# Shaping a minibinder against a plant DC-UbP/UBTD2 domain

The target is a DC-UbP/UBTD2 N-terminal domain-containing protein from green plants, possibly just one domain of it: MGCAGSSQTKGDGTLKKVRKPKPWKHPQPLTKSQLLQLREEFWDTAPHYGGRKEIWDALRAASEADISLAQAIVDSAGVIVQNADLTICYDERGAKYELPKYVLSEPTNLIRES

The starting design is a 72-residue minibinder: NKRIRKALKKLLRTIIKEMRKLIKEAKRALKEYAEGDPEYIEEIREYFRKELEQLLRAFRTIRKILRRERRQ

Here is the predicted structure of the unmutated complex.
């Protein structure tokens, strides 16, 4: 998984390297269960408003993967990364894909349930 | 051909579903051995890396075929 960073993409705009999101706090503290429910609702809803289902599926897989694998997935799908943390991406047809921070990482103020 | 393109798009989605399954399996295995033997952790990582790379190669191949079909 370590060699994907040397790939060069000519003319399609995938020059940015994917990296870890910066630490962030959710406006309201969330339990893990609430976070997972918000994520599921997002992934179920977002494809309804546009874009292509295979690109949404690839972005979901990338959001669940470590950074080197996420890079490989977005490069393989032809996703154009505008923000390195994947919050704004485009496909090859120009459709825009916006991902909220809560699908990309856990907030620092996550409530642990035990 | 429209039927071929539809089948290839379905295959892309299937490949992504398999990648998500493997990612979840890798996370479970690595969590179980989070403080275990570093050599065994590396073996687990290498096993999943190879499996995921095969799926990524298949994804890229099918995507290239779909791009050629649209140009024709």
């Amino acid at each position: 998984m370590g060699c994907a960073g040397s790939s060069q993409t000519k003319g399609d705009g995938t020059l940015k390297k994917v990296r870890k999101p910066k630490p962030w706090k959710h406006p309201q503290p969330l339990t893990k269960s609430q976070l997972l429910q918000l994520r599921e609702e997002f992934w179920d809803t977002a494809p309804h408003y546009g874009g292509r289902k295979e690109i949404w599926d690839a972005l979901r897989a990338a959001s669940e993967a470590d950074i080197s694998l996420a890079q490989a997935i977005v490069d393989s799908a032809g996703v154009i990364v505008q923000n390195a943390d994947l919050t704004i991406c485009y496909d090859e047809r120009g459709a825009k894909y916006e991902l909220p921070k809560y699908v990309l990482s856990e907030p620092t103020n996550l409530i642990r349930e035990s | 051909n429209k039927r071929i393109r539809k089948a290839l798009k379905k295959l892309l989605r299937t490949i992504i579903k398999e990648m998500r399954k493997l990612i979840k399996e890798a996370k479970r295995a690595l969590k179980e051995y989070a403080e275990g033997d570093p050599e065994y952790i590396e073996e687990i990582r290498e096993y999943f890396r190879k499996e995921l790379e095969q799926l990524l190669r298949a994804f890229r191949t099918i995507r290239k075929i779909l791009r050629r079909e649209r140009r024709q």

The site is mostly helical. The binder's first helix follows the target from charged K53, E54 and D57, past A58, R60 and A61, to E64, A65 and L69. Its second helix crosses target L69, A72, I73, S76 and A77, and ends near R52 and E92.

Every structure and outcome here is computed, with nothing measured in a laboratory. Each candidate is made from the current lead, the best design so far, and compared with it. Changes always name binder residues.

## The arginines along both helices

What does R63Y+R70D do to the starting design?

Prediction: It ranks lower. Binder R63 hydrogen-bonds to the backbone of target S76 and A77 and forms a salt bridge with E92, which tyrosine cannot do. Aspartate should ease binder R70's repulsion from target R52 and R93, but the candidate has no reliable pose in which to check.

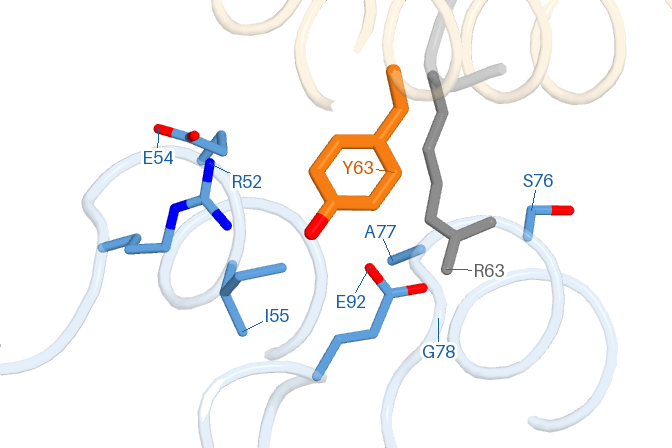
R63Y near target S76, A77 and E92, with the old side chain gray, the new one orange and target residues blue. The close-ups each come from a single predicted structure, whose polar contacts are dashed; the discussion ignores those that don't recur across predictions.

How does R13A+K27R+R63Q fare?

Prediction: Binding is expected to weaken, and the binder's placement becomes uncertain. Binder R13 and R63 pair with target D57 and E92, and both lose their charge. K27, which hydrogen-bonds to the target's E64 backbone, stays positive. The missing salt bridges are plausible causes, though neither is tested alone.

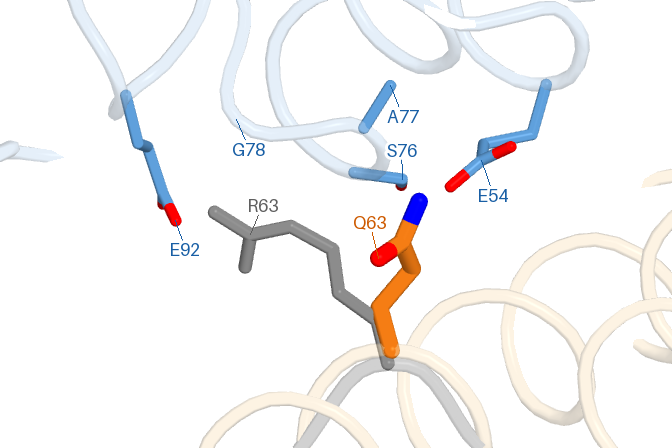
R63Q overlaid on the lead's pose, near target S76, A77 and E92.

What about R49A+F59L?

Prediction: This is a loss, with no trustworthy pose. Binder R49 has no lasting target contact, while F59 rests on target S76 and A77. Leucine offers less surface than the ring, but the two changes cannot be separated.

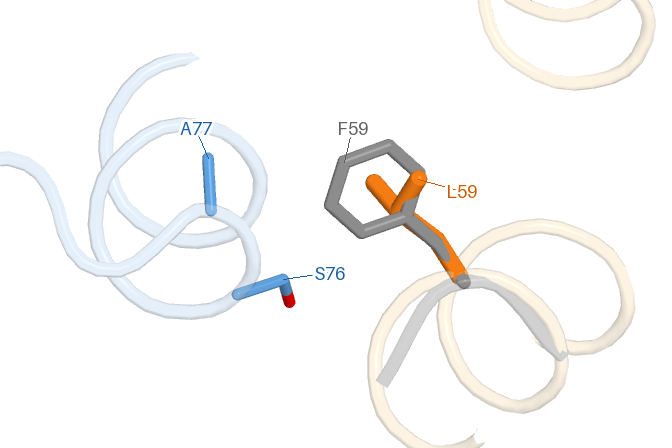
F59L overlaid on the lead's pose, beside target S76 and A77.

Where does R20D+R63Q rank?

Prediction: It falls below the current lead and finds no settled position. Binder R20 sits between opposite charges, close to target R60 and salt-bridged to E64. Aspartate could suit the first but repel the second, and Q63 again gives up the charge facing target E92.

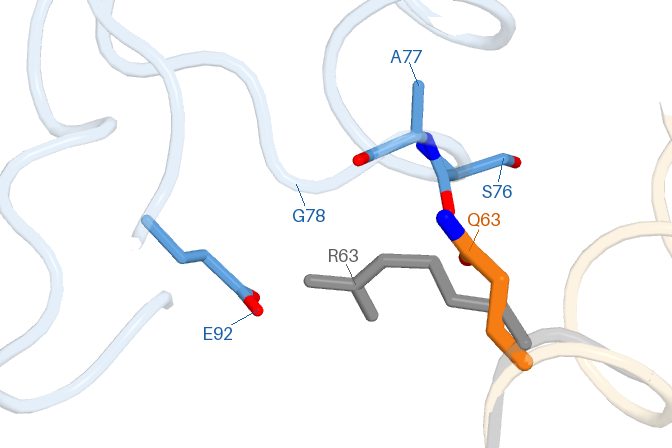
R63Q overlaid on the lead's pose, near target A77, G78 and E92.

And R20Y+R49A+R70E?

Prediction: The combination is predicted to be damaging. It removes three positive charges, including binder R20's partnership with target E64, and adds a negative one. Without a dependable pose, no single change can be blamed.

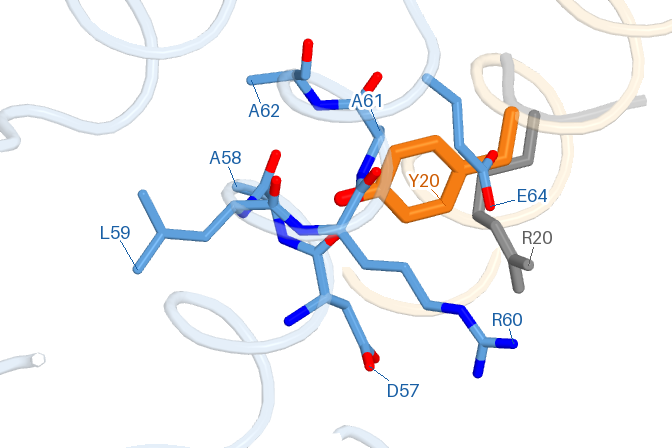
R20Y overlaid on the lead's pose, near target R60, A61 and E64.

## The middle of the interface

What happens with I16L+R20Y+F59L?

Prediction: Predicted binding is far stronger, and this becomes the current lead. Binder L16 keeps isoleucine's contacts with target D57 and A58 and also reaches E54. Y20 lies against target R60, A61 and E64, replacing repulsion from R60 with a hydrogen bond. L59 retains target S76 but lets go of A77.

Nearby, binder I23 gains target A61, K24 touches E64, and K27 forms a salt bridge with E64. The first helix seems to seat better, although the credit is shared. Both R20Y and F59L have appeared in losing candidates, so a change's company matters.

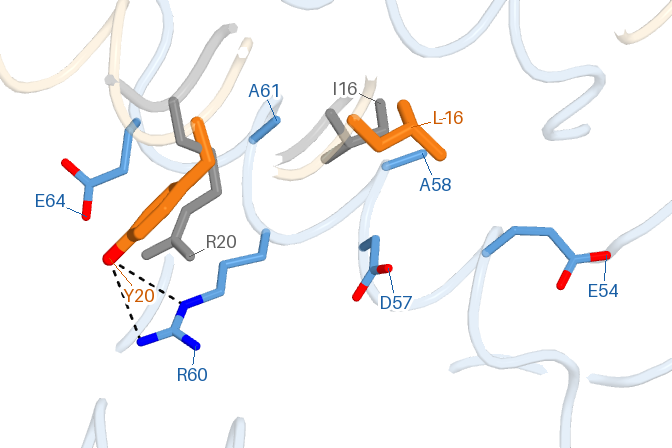
R20Y and I16L against target E54, D57, A58, R60, A61 and E64.

How does Y20V+L56I compare with this lead?

Prediction: It ranks far lower. Binder V20 still touches target R60 and A61, but loses the hydrogen bond and the contact with E64, while binder K24 now sits near the like-charged target R60. I56 keeps target A72 and I73 and adds L69. That extra contact does not rescue the candidate, and valine may simply be too short.

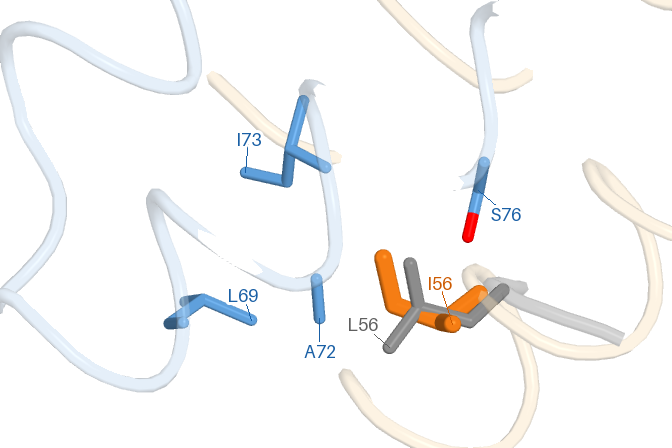
L56I among target L69, A72, I73 and S76.

What follows from L56F+L59I?

Prediction: A large loss follows, and the pose is unreliable. Binder L56 fits against target A72 and I73, and L59 against S76. Both replacements remain hydrophobic, so shape is the likelier problem: a bulky ring at one position, branching beside the backbone at the other.

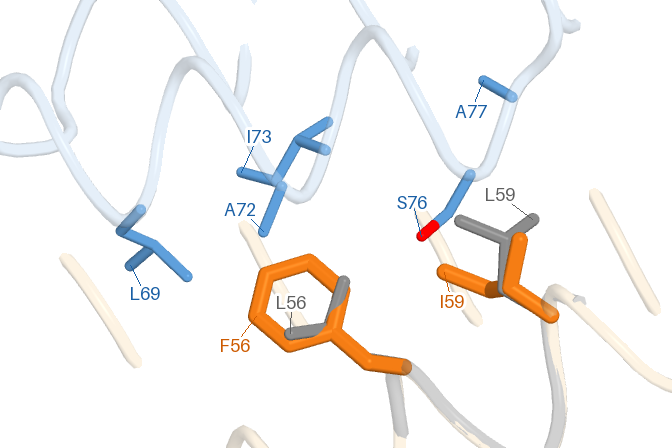
L56F and L59I overlaid on the lead's pose, near target A72, I73 and S76.

## The charged edge and its neighbors

What does K9R do alone?

Prediction: It is predicted to be advantageous and joins the current lead. Binder K9 sits near positively charged target R52. Arginine remains near that charge but also forms a salt bridge with target E54, probably helped by its longer reach and broad charged tip.

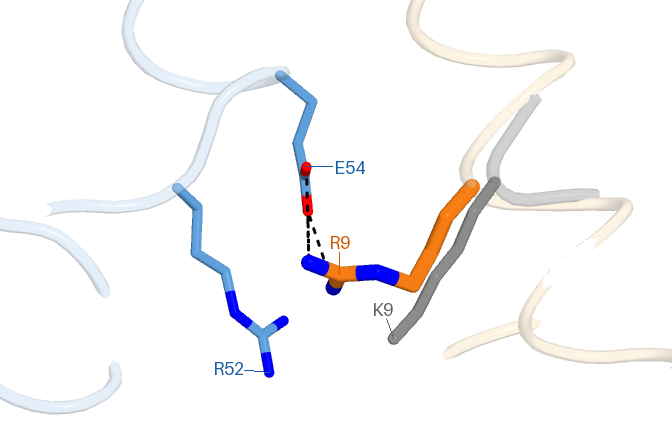
K9R beside target R52 and E54.

How about R67V?

Prediction: It is predicted to be tolerated, ranking about level, and is not carried forward. Binder R67 has a salt bridge with target E92, whereas valine makes no lasting contact. The bridge appears dispensable, perhaps because binder R63 also pairs with E92.

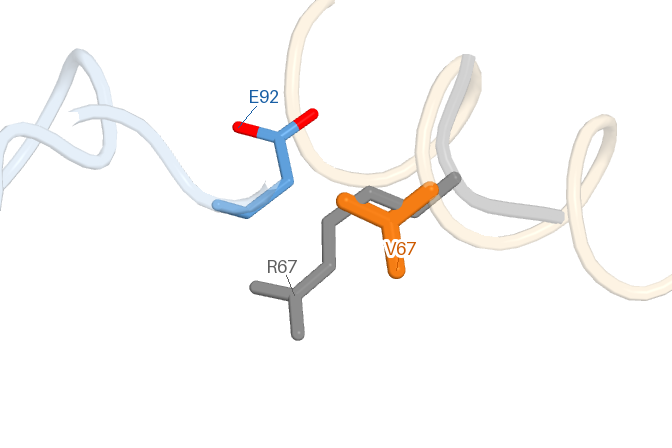
R67V near target E92.

Where does R9K+L52I+R63S land?

Prediction: It lands far below the lead, without a credible pose. The changes undo the arginine at binder position 9, reshape L52 where it meets target L69, and remove R63's reach to target A77, G78 and E92. Every candidate replacing R63 has lost, though always with other changes present.

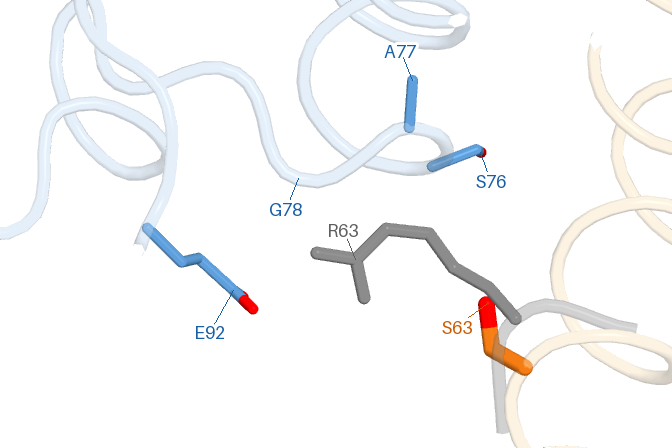
R63S overlaid on the lead's pose, near target A77, G78 and E92.

What comes of R13N+I23N+L59S?

Prediction: Modelled binding is much weaker and the placement uncertain. Binder R13 loses the charge that pairs with target D57. I23, nestled against target A61, E64, A65 and L69, turns polar, as does L59 beside S76. Lost hydrophobic packing is a reasonable suspect.

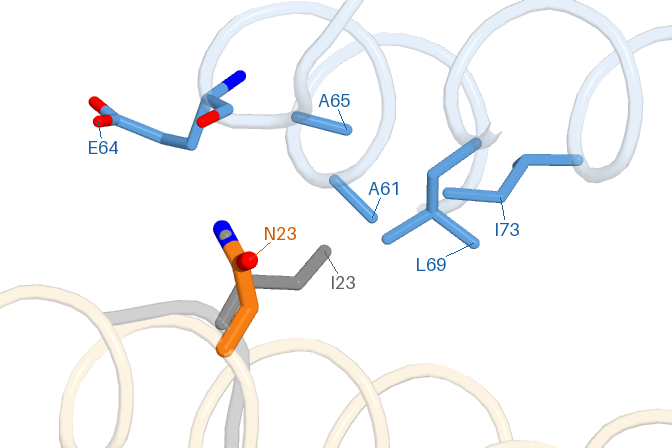
I23N overlaid on the lead's pose, among target A61, E64, A65 and L69.

What is the effect of R13L?

Prediction: This one change brings a large predicted loss and leaves no dependable pose. Binder R13 lies along target K53 and E54 and pairs with D57. Leucine offers those charged groups no polar partner, which may explain the result.

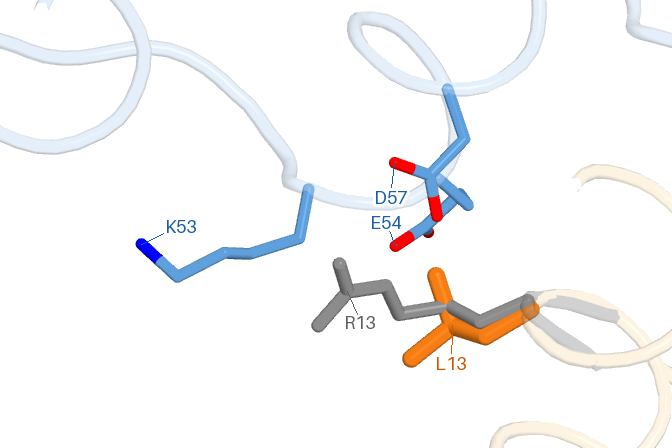
R13L overlaid on the lead's pose, near target K53, E54 and D57.

How does R9K+Y20L+R67G rank?

Prediction: It ranks much lower. Binder K9 loses the bridge to target E54 and sits near positive R52 and R93. L20 keeps tyrosine's packing partners but cannot hydrogen-bond to target R60, and binder K24 again approaches that arginine. G67 loses target E92 and may loosen its helix. The result fits a role for tyrosine's hydrogen bond without isolating it.

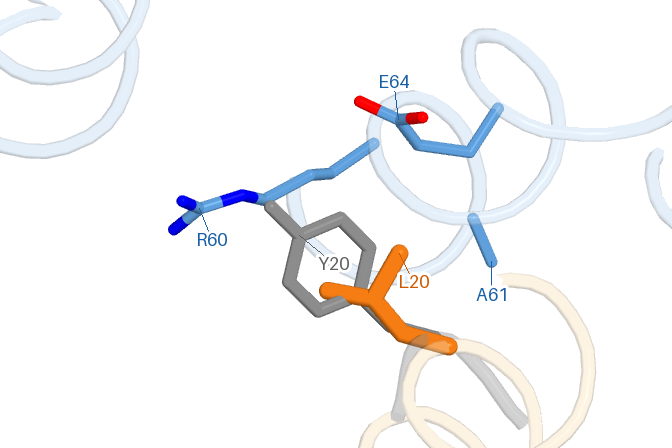
Y20L against target R60, A61 and E64.

What about R13S+R70E?

Prediction: The pair is a predicted gain and enters the current lead. Binder S13 gives up target K53, still touches E54, and trades the salt bridge to D57 for a hydrogen bond. Given leucine's result, a polar partner for D57 may matter more than a positive charge.

Binder E70 escapes repulsion from target R52, but where R70 had by now formed a bridge to E92, it faces a like charge. Binder K17 also comes near positive target K53. These mixed contacts do not clearly explain the gain.

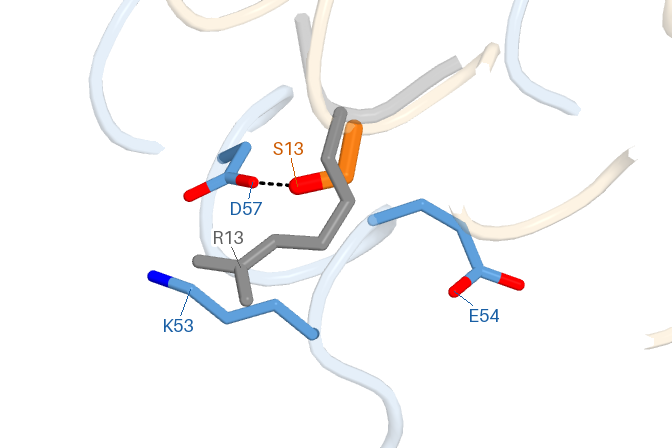
R13S beside target K53, E54 and D57.

## The hydrophobic side chains and positions off the site

What happens with I23K+L52I?

Prediction: The pair is predicted to be severely damaging, with no settled pose. Binder L52 only grazes target L69 in the current lead, whereas I23 is tucked against A61, E64, A65 and L69. A charge in that largely nonpolar spot seems the likelier cause, though the pair cannot prove it.

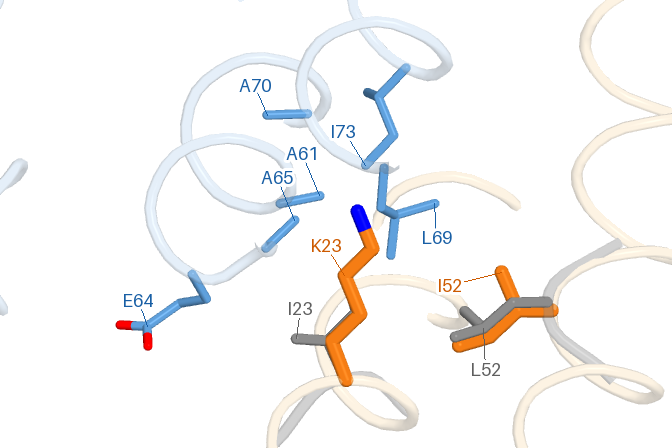
I23K and L52I overlaid on the lead's pose, near target A61, A65 and L69.

What does L16I do?

Prediction: Predicted binding is far weaker. Binder I16 touches the same target residues as leucine, E54, D57 and A58, and binder L59 even regains target A77. The contacts do not explain the drop. Leucine's shape or greater preference for helices might, and this isolated reversal supports its share in the earlier three-change gain.

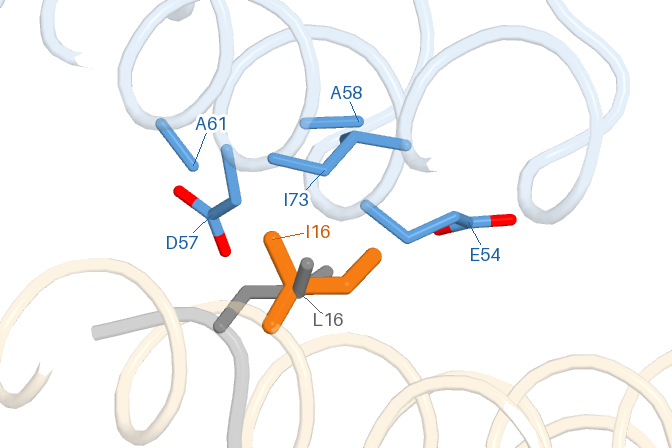
L16I beside target E54, D57 and A58.

And R49A+I65M?

Prediction: The ranking is essentially unchanged, so the current lead stays. Neither binder position holds a lasting target contact before or after, consistent with the changes being tolerated.

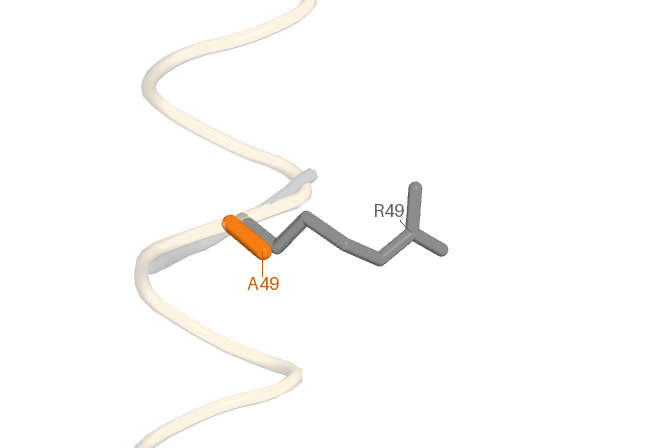
R49A, with no target residue close enough to be drawn.

## The whole interface

The best design carries K9R+R13S+I16L+R20Y+F59L+R70E. It ranks far above the start, and its interface is predicted with confidence.

Its sequence is: NKRIRKALRKLLSTILKEMYKLIKEAKRALKEYAEGDPEYIEEIREYFRKELEQLLRALRTIRKILRREERQ

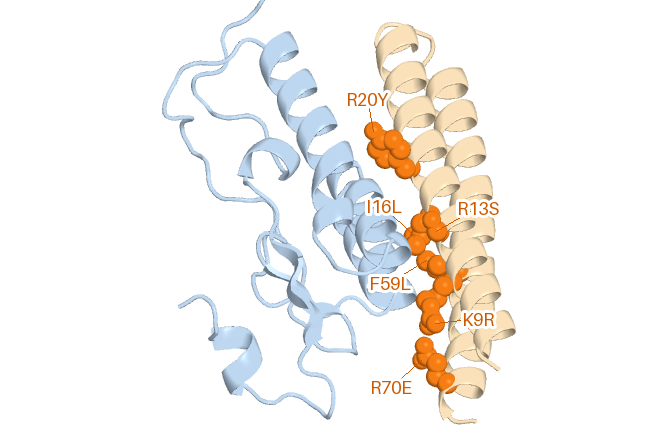
The final complex, with the target pale blue, the binder pale orange and side chains that differ from the start as orange spheres.

On the binder's first helix, the predictions favor leucine over isoleucine at 16, against target E54, D57 and A58, and arginine over lysine at 9, beside E54. Position 13 appears to want a polar partner for target D57, such as serine. With less direct evidence, they favor tyrosine at 20, packing and hydrogen-bonding with target R60, hydrophobic isoleucine at 23 against A61, A65 and L69, and lysine at 27 beside E64.

On the second helix, they favor keeping leucines at 56 and 59 over target A72, I73 and S76, with binder R60 hydrogen-bonded to S76 and R63 reaching A77 and E92. Positions 49, 65 and 67 have some freedom, while E70's own contribution is unresolved.

The predictions argue against leucine at 13 and isoleucine at 16. From combined changes, they also caution against shortening Y20, making position 23 polar or charged, reshaping the leucines at 56 and 59, and replacing R63.